# Mutating an antibody Fv against a halobacterial CBM6 domain-containing protein

The target is a CBM6 domain-containing protein from Halobacteria, or possibly one domain of it: MSHRANYATLYLGVQLAPERRVLDLDWATNVGDTTDVYEFEVPTDDAQDAYVGLQAFDVGEYGHEIEVNGEPLSGFDIPPNDGWQYWVDTLTDVTLREGTNTLRIRRDPDSRDAFAVGTVTVHWKEPDGSI

The starting binder is an antibody Fv: VH: QVQLQQPGAELVRPGASVKLSCKASGYSFKYYYMNWFKQRPDQGLEWIGRINPKNGETHYNQKFKDKAILTVDRSSSTAYMQLSSLTSEDSAVYYCTRQKVGRFIIPRLYYWGQGTSVTVSS VL: DVVMTQTPLSLPVSLGDQASISCRSSQTVLQINGDSNLHWYLQKPGQSPKLLIYKASSQASGVPDRFSGSGSGTDFTLKISRVEAEDLGVYFCSQIGPDSVTFGGGTKLEIK

The two are predicted to dock like this:
């Protein structure tokens, strides 16, 4: 059976910061500890080998979370880095569903870390012609 | 928001058992350890143990291994601690507190229950 | 087990004073990644503990900047630059290991 790659792109463009740590970024509105829920469409109930990629800016600490369909990703651990980075993680404990799926990012509320998120992509393989 | 709800007080007789509850809300219960602590009046905190709600695995302070049993009910997002063979030495406030799990995370305890005051009357 | 020893046991202050509390561990709490497994809590009367500082020097969210932590290895210090009435209570240091979680005996910060 043939498979093909597919993906969804989510344009967040926000920062997650405690009030006293807001980054001086004109393009990134501060949303506090949690983003809105972002929706994306998956055209199959047989999505395989899924992974997420995200642009992150000024991550200072481990401990932030990404949720897919309400479940935090196991092993999500964006390393601290000054400036922009691109991070990729697999969706090993989360199943993508046909139709509307959700994504949300959470700042570690224990910490004072402030960071921004640019674009997020979700990738999967699907059976050829399953659209 | 994250909340850990504990009953305020329990009055029990010597020799009896008590089962203390810690009802969690505002987060995905099975992905965080639950720790339990004992604090006698005007004293420090003693760690009793922790439980992983994902698989039920426990780790106990050796001092409490014959005193406490930790369990969870994932369907109700509730952690439990049963204390047995109660004596006056067991009169204390008991706290639950959750612990984030992560490969690179240094553990710390940010969210605490309000504590249950257990009084063992003789 | 890792024993945590705090000094002083009681620290009387006037409001506006600087306060300094020491914590010593019986063995190093330095982790392989360079972070210290050493945290500071404040417990006010009738309340549960509140995390102030984690990893020796990182301020927890919602904690005023007048609280700072320092130290490494086995010797650690919590400082309060100007004590306010809301800072009164008992301070604990702690470490959280895989098989052992220990707190210091506490330091009571109180008005002279």
């Amino acid at each position: 059976m043939s498979h093909r790659a597919n993906y969804a792109t989510l344009y967040l463009g926000v920062q997650l910061a405690p009030e006293r740590r807001v980054l001086d970024l004109d393009w990134a509105t501060n949303v506090g500890d949690t983003t809105d829920v972002y929706e994306f469409e998956v055209p199959t109930d047989d999505a395989q080998d899924a992974y997420v990629g995200l642009q992150a800016f000024d991550v200072g600490e481990y401990g932030h979370e990404i949720e897919v369909n309400g479940e935090p990703l196991s092993g999500f651990d964006i390393p601290p880095n000054d400036g922009w980075q691109y991070w990729v993680d697999t969706l090993t404990d989360v199943t993508l569903r046909e139709g509307t799926n959700t994504l949300r990012i959470r700042r570690d509320p224990d910490s004072r870390d402030a960071f921004a998120v640019g674009t997020v992509t979700v990738h999967w393989k699907e059976p050829d012609g399953s659209i | 928001q994250v909340q850990l709800q504990q009953p305020g007080a329990e009055l029990v007789r010597p020799g009896a058992s008590v089962k203390l509850s810690c009802k969690a809300s505002g987060y995905s219960f099975k992905y965080y350890y639950m720790n339990w602590f004992k604090q006698r009046p005007d004293q420090g905190l003693e760690w009793i143990g922790r439980i992983n709600p994902k698989n039920g695995e426990t780790h106990y302070n050796q001092k409490f291994k014959d005193k406490a049993i930790l369990t969870v009910d994932r369907s109700s997002s509730t952690a439990y601690m049963q204390l047995s063979s109660l004596t006056s030495e067991d009169s204390a406030v008991y706290y639950c507190t959750r612990q984030k799990v992560g490969r690179f995370i240094i553990p710390r305890l940010y969210y605490w229950g309000q504590g249950t005051s257990v009084t063992v009357s003789s | 087990d890792v024993v945590m020893t705090q000094t002083p046991l009681s620290l009387p202050v006037s409001l506006g004073d600087q306060a300094s509390i020491s914590c010593r561990s019986s063995q190093t709490v330095l982790q392989i990644n360079g972070d210290s497994n050493l945290h500071w809590y404040l417990q006010k009367p009738g309340q549960s503990p509140k995390l102030l500082i984690y990893k020796a020097s990182s301020q927890a969210s919602g904690v005023p900047d007048r609280f700072s932590g320092s130290g490494s290895g086995t010797d650690f210090t919590l400082k309060i630059s100007r004590v306010e009435a809301e800072d009164l209570g008992v301070y604990f240091c702690s470490q959280i290991g895989p098989d052992s979680v220990t707190f210091g005996g506490g330091t009571k910060l109180e008005i002279k």

Binder residues are marked HC (heavy chain) or LC (light chain), and unmarked residues belong to the target. Numbering runs sequentially along each chain.

The site is mostly loops and rich in acidic residues. CDR-H1 lies by Glu65, Glu71 and Pro72, while CDR-H3 reaches Tyr62, Asp77, Asp108 and Asp110. The light chain meets Glu61 and the basic Arg20 and Arg112. All structures and outcomes here are computed from models, not measured.

## HC Y31R

How would the binder fare with HC Y31R? Likely worse than the starting design. HC Tyr31 hydrogen-bonds to Glu71 and rests against Pro72, and the mutant has no reliable pose. Arginine might complement the glutamate, but a flat ring probably suits the proline better.

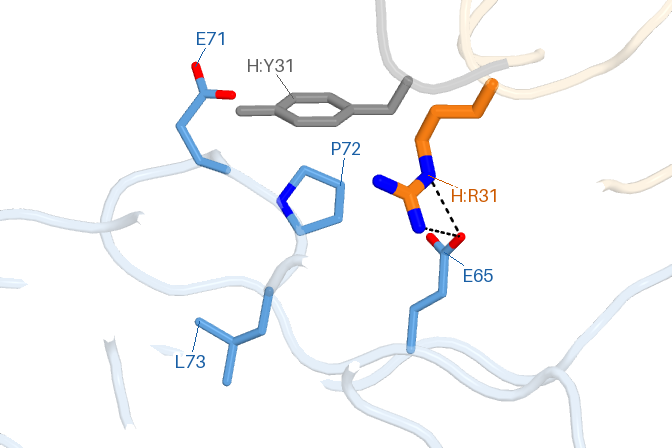
HC Y31R is shown with the old side chain in gray, the new one in orange, and target Glu65, Glu71 and Pro72 in blue. Dashes in these pictures mark polar contacts in a single prediction; the text goes by what most predictions agree on, which may be fewer bonds.

## HC R108F

Is predicted binding worse or better with HC R108F? Far worse. In CDR-H3, HC Arg108 forms salt bridges with Asp108 and Asp110. The mutant cannot be placed confidently, plausibly because phenylalanine offers these carboxylates neither charge nor hydrogen bonds.

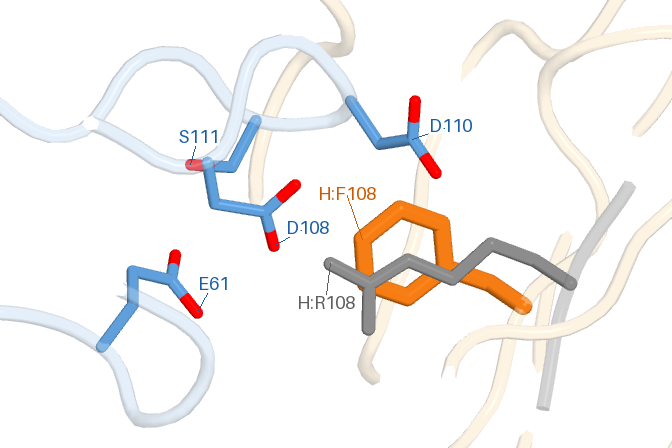
HC R108F is shown with target Glu61, Asp108 and Asp110.

## HC Y31R and HC F104N

Suppose HC Y31R and HC F104N are introduced together: what happens to binding? It probably weakens sharply, and no dependable pose emerges. HC Phe104 lies against Tyr62 and Asp77 in the starting design. The drop exceeds that for HC Y31R alone, suggesting that a small, polar asparagine cannot replace this packing.

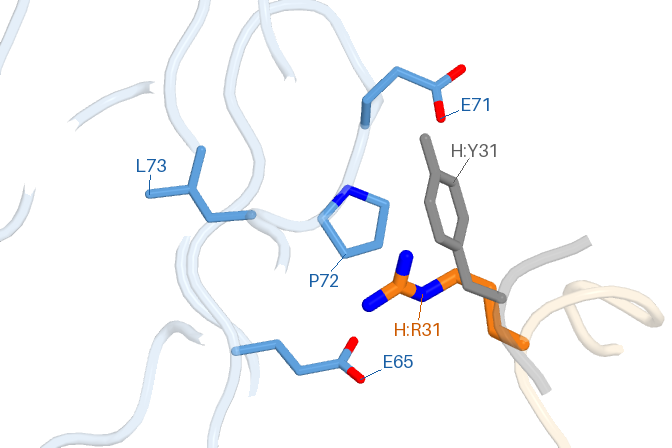
HC Y31R is shown with target Glu71 and Pro72.

## LC S58T and LC S61D

Would you expect LC S58T with LC S61D to destabilise the complex? No, it is likely stabilised, and this design becomes the parent sequence for further mutations.

In CDR-L2, LC Ser58 only grazes Glu61, whereas LC Thr58 packs against Arg112. LC Asp61 trades the serine's backbone hydrogen bond and packing at Asp110 for contact with Pro18 and Arg112, where negative charge may be welcome. Nearby, Asp110 switches its salt bridge from HC Arg108 to HC Arg98. Neither mutation can be credited alone.

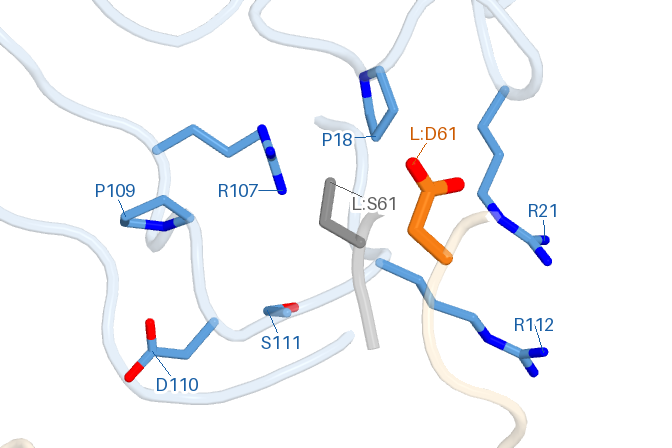
LC S61D is shown with target Pro18, Asp110 and Arg112.

## HC Y31R and HC Y110R

Is binding stronger or weaker with HC Y31R and HC Y110R? The prediction is much weaker. Both the CDR-H1 ring against Pro72 and the CDR-H3 ring against Asp110 are removed, and the pose becomes uncertain. Positive charge near an acid is apparently no substitute for them.

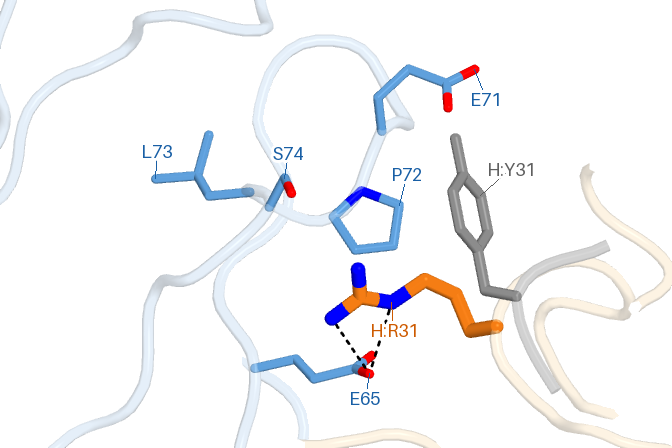
HC Y31R is shown with target Glu71, Pro72 and Ser74.

## HC Y31N and LC T58D

Does binding rise after HC Y31N and LC T58D? No, it is predicted to fall. HC Asn31 loses the hydrogen bond to Glu71 and only brushes Pro72. LC Asp58 gains a salt bridge with Arg112 but sits near the like charge of Glu61. Lost contacts, repulsion or both could be responsible.

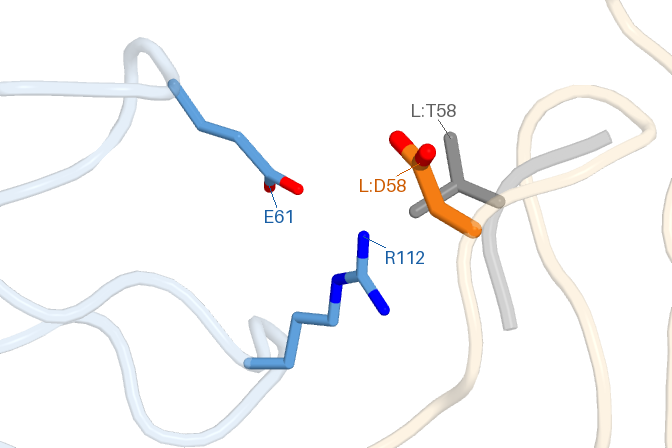
LC T58D is shown with target Glu61 and Arg112.

## HC S28F

How would HC S28F compare with the parent sequence? Likely better, and it is carried forward. HC Ser28 scarcely reaches Glu67, while phenylalanine lies across Glu67, Gly70 and Pro72. The large ring seems to cover surface that serine leaves exposed.

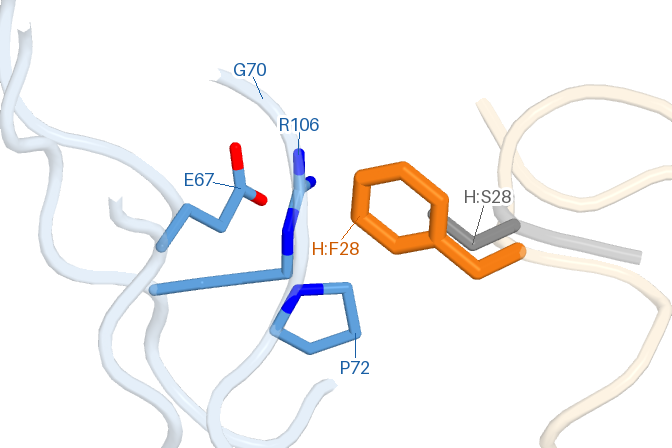
HC S28F is shown with target Glu67, Gly70 and Pro72.

## HC Y32A and LC Q59A

Is modelled binding worse or better with HC Y32A and LC Q59A? Far worse. HC Ala32 cannot make the tyrosine's hydrogen bond to Glu65. LC Gln59 only skims Arg20, Arg21 and Arg112, but this design also loses the links from LC Val63 and LC Asp65 to Arg20, so either truncation may matter.

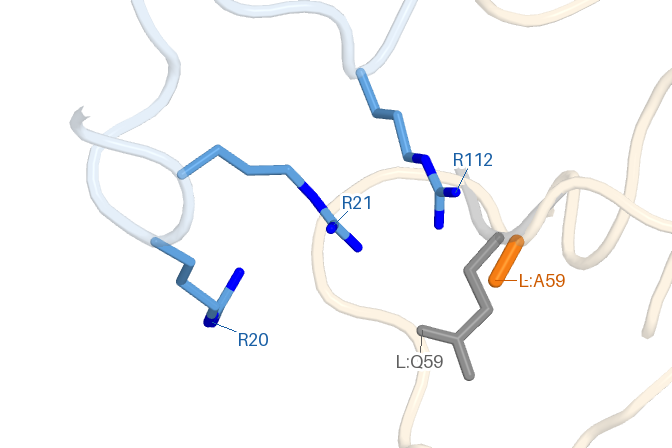
LC Q59A is shown with target Arg20, Arg21 and Arg112.

## HC G102R and LC P98Q

Suppose the binder takes on HC G102R and LC P98Q: what happens to binding? Probably very little, and the parent sequence stays.

HC Gly102 has no stable target contact, whereas arginine forms salt bridges with Glu65 and Asp77 and hydrogen-bonds to the backbone of His64 and Phe76. LC position 98 engages the target in neither form. Lost light-chain links to Arg20 might offset the gains, but the contacts do not clearly explain the tie.

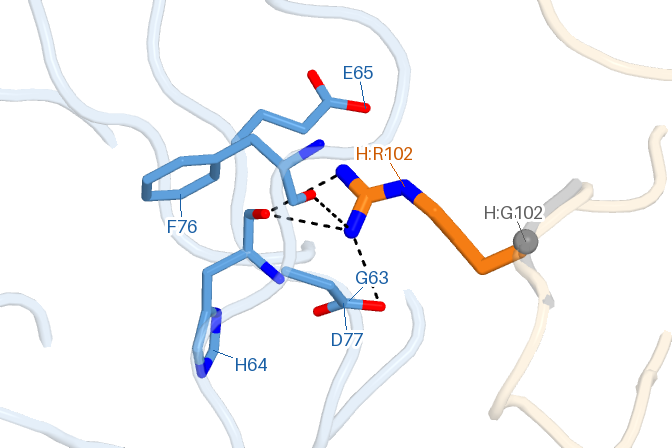
HC G102R is shown with target His64, Glu65, Phe76 and Asp77.

## HC Y32F, HC Y111R and LC Y54R

Would you expect HC Y32F, HC Y111R and LC Y54R to destabilise the complex? Yes, likely by a wide margin, and no trustworthy pose results. In the parent sequence, HC Tyr32 hydrogen-bonds to Glu65, HC Tyr111 covers Pro109 and Asp110, and framework LC Tyr54 hydrogen-bonds to Glu61 and the Arg112 backbone. Phenylalanine lacks the hydroxyl and arginine the ring, but their costs cannot be separated.

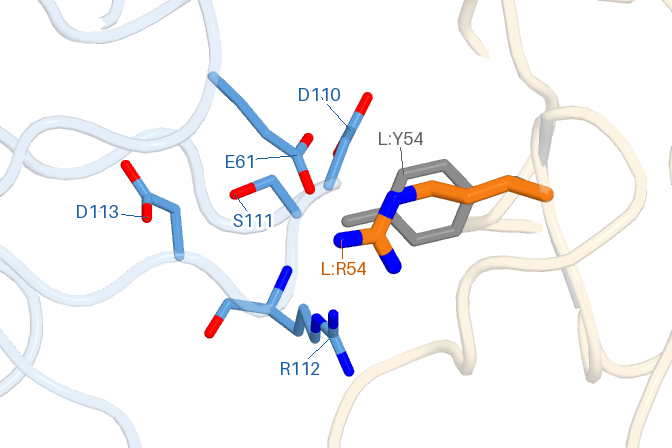
LC Y54R is laid onto the parent sequence's pose, with target Glu61, Ser111 and Arg112.

## HC G102R, HC I105V and HC I106V

Stronger or weaker: which describes binding with HC G102R, HC I105V and HC I106V? Stronger, by prediction, and all three join the parent sequence.

HC Arg102 again bridges Glu65 and Asp77. HC Val105 keeps the isoleucine's contact with Tyr62, and HC position 106 still makes no lasting contact. This time the Arg20 links survive. The arginine is an appealing explanation, but its earlier tie suggests that the accompanying mutations matter.

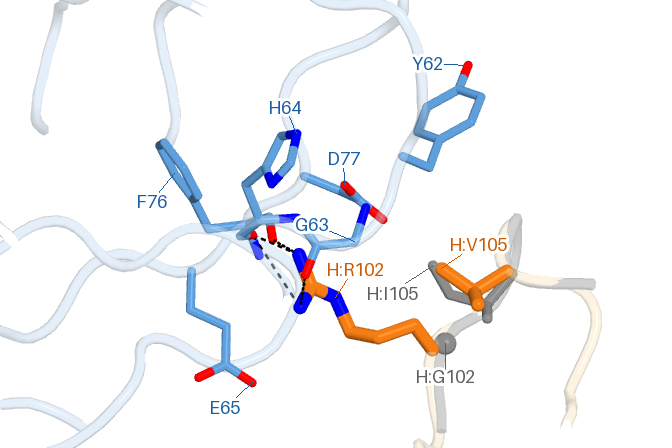
HC G102R and HC I105V are shown with target Tyr62, Glu65 and Asp77.

## HC Y111D

Does binding rise after HC Y111D? No, it is expected to fall. A ring resting on Pro109 and Asp110 gives way to a carboxylate that probably repels Asp110. The hydrogen bond from HC Tyr32 to Glu65 also disappears.

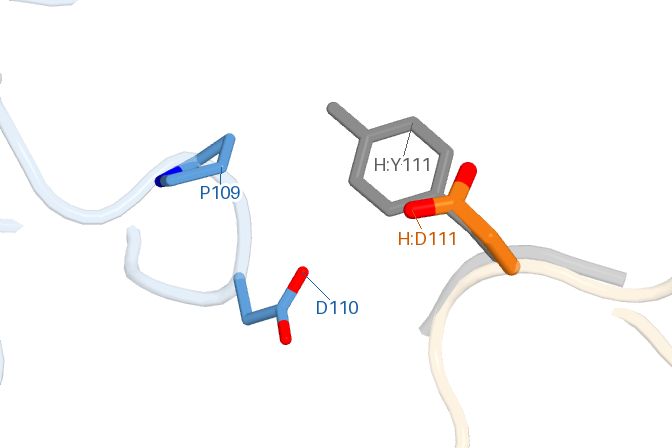
HC Y111D is shown with target Pro109 and Asp110.

## HC Y110W and LC N33H

How would a binder carrying HC Y110W and LC N33H fare? Likely better than the parent sequence, and both are kept. The larger HC Trp110 extends the tyrosine's packing on Asp110 to Ser111. In CDR-L1, LC His33 reaches Tyr62, where asparagine makes no steady contact. LC Lys55 also gains a salt bridge with Glu61. Either new ring could be helping.

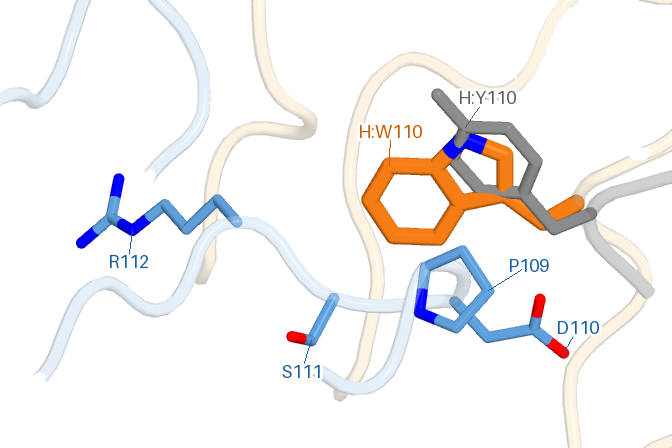
HC Y110W is shown with target Asp110 and Ser111.

## HC W110Y, LC T58S and LC D61S

Is computed binding worse or better with HC W110Y, LC T58S and LC D61S? Far worse. With these starting residues restored, HC Tyr110 misses Ser111, and the serines make only glancing contact around Pro18 and Arg112. The larger side chains appear to matter, at least as a group.

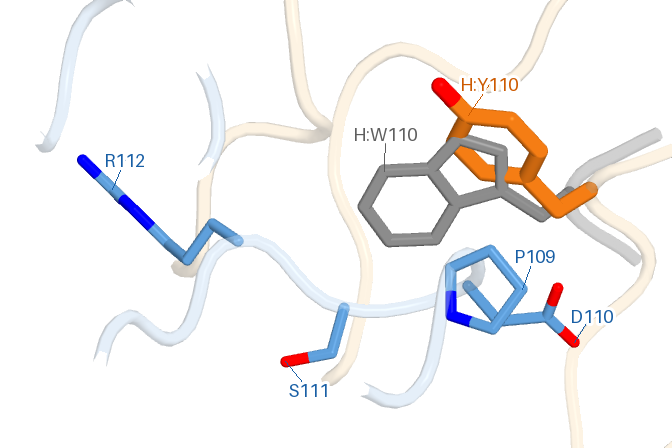
HC W110Y is shown with target Asp110 and Ser111.

## HC Y111D beside HC Trp110

Suppose HC Y111D is made in the current parent sequence: what happens to binding? It probably weakens again. HC Tyr111 now hydrogen-bonds to the Pro109 backbone as well as packing against Pro109 and Asp110. Aspartate gives this up and once more puts like charge beside Asp110.

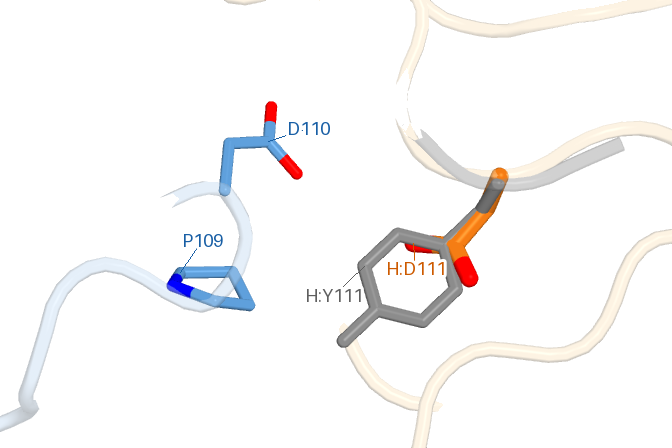
HC Y111D is shown with target Pro109 and Asp110.

## What this target wants from a binder

The best design is predicted to bind far better than the start: VH: QVQLQQPGAELVRPGASVKLSCKASGYFFKYYYMNWFKQRPDQGLEWIGRINPKNGETHYNQKFKDKAILTVDRSSSTAYMQLSSLTSEDSAVYYCTRQKVRRFVVPRLWYWGQGTSVTVSS VL: DVVMTQTPLSLPVSLGDQASISCRSSQTVLQIHGDSNLHWYLQKPGQSPKLLIYKASTQADGVPDRFSGSGSGTDFTLKISRVEAEDLGVYFCSQIGPDSVTFGGGTKLEIK

Its confidently modelled complex carries HC S28F, G102R, I105V, I106V and Y110W, plus LC N33H, S58T and S61D.

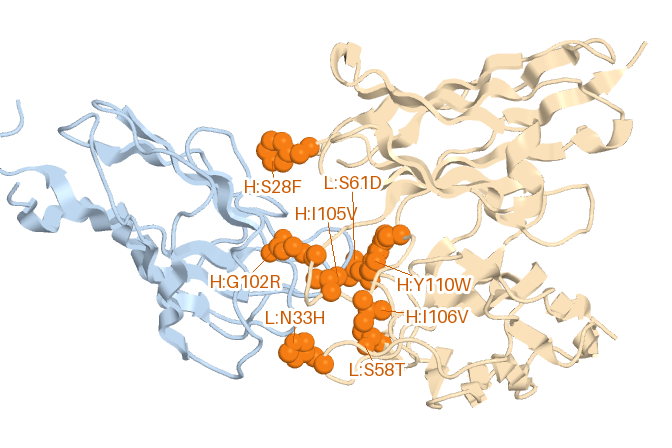
The final complex is shown with the target in pale blue, the binder in pale orange and the mutated side chains as orange spheres.

The predictions favor a basic CDR-H3 facing the target's acids. HC Arg98, HC Lys100, HC Arg102 and HC Arg108 together pair with Glu61, Glu65, Asp77, Asp108 and Asp110, with the most direct evidence for HC Arg108.

Around those charges, they favor aromatic rings: HC Phe28 and HC Tyr31 on Pro72, HC Phe104 and LC His33 on Tyr62, and HC Trp110 and HC Tyr111 along Pro109 to Ser111. HC Tyr32 and LC Tyr54 supply hydrogen bonds to glutamates, while LC Thr58 and LC Asp61 suit Arg112. Of these, only HC positions 28, 31 and 111 are tested singly.

The predictions argue against swapping contacting tyrosines for arginine, trimming interface rings to small side chains, or placing aspartate beside Asp110 and perhaps Glu61. The one added arginine that is kept replaces a glycine with no contacts to lose.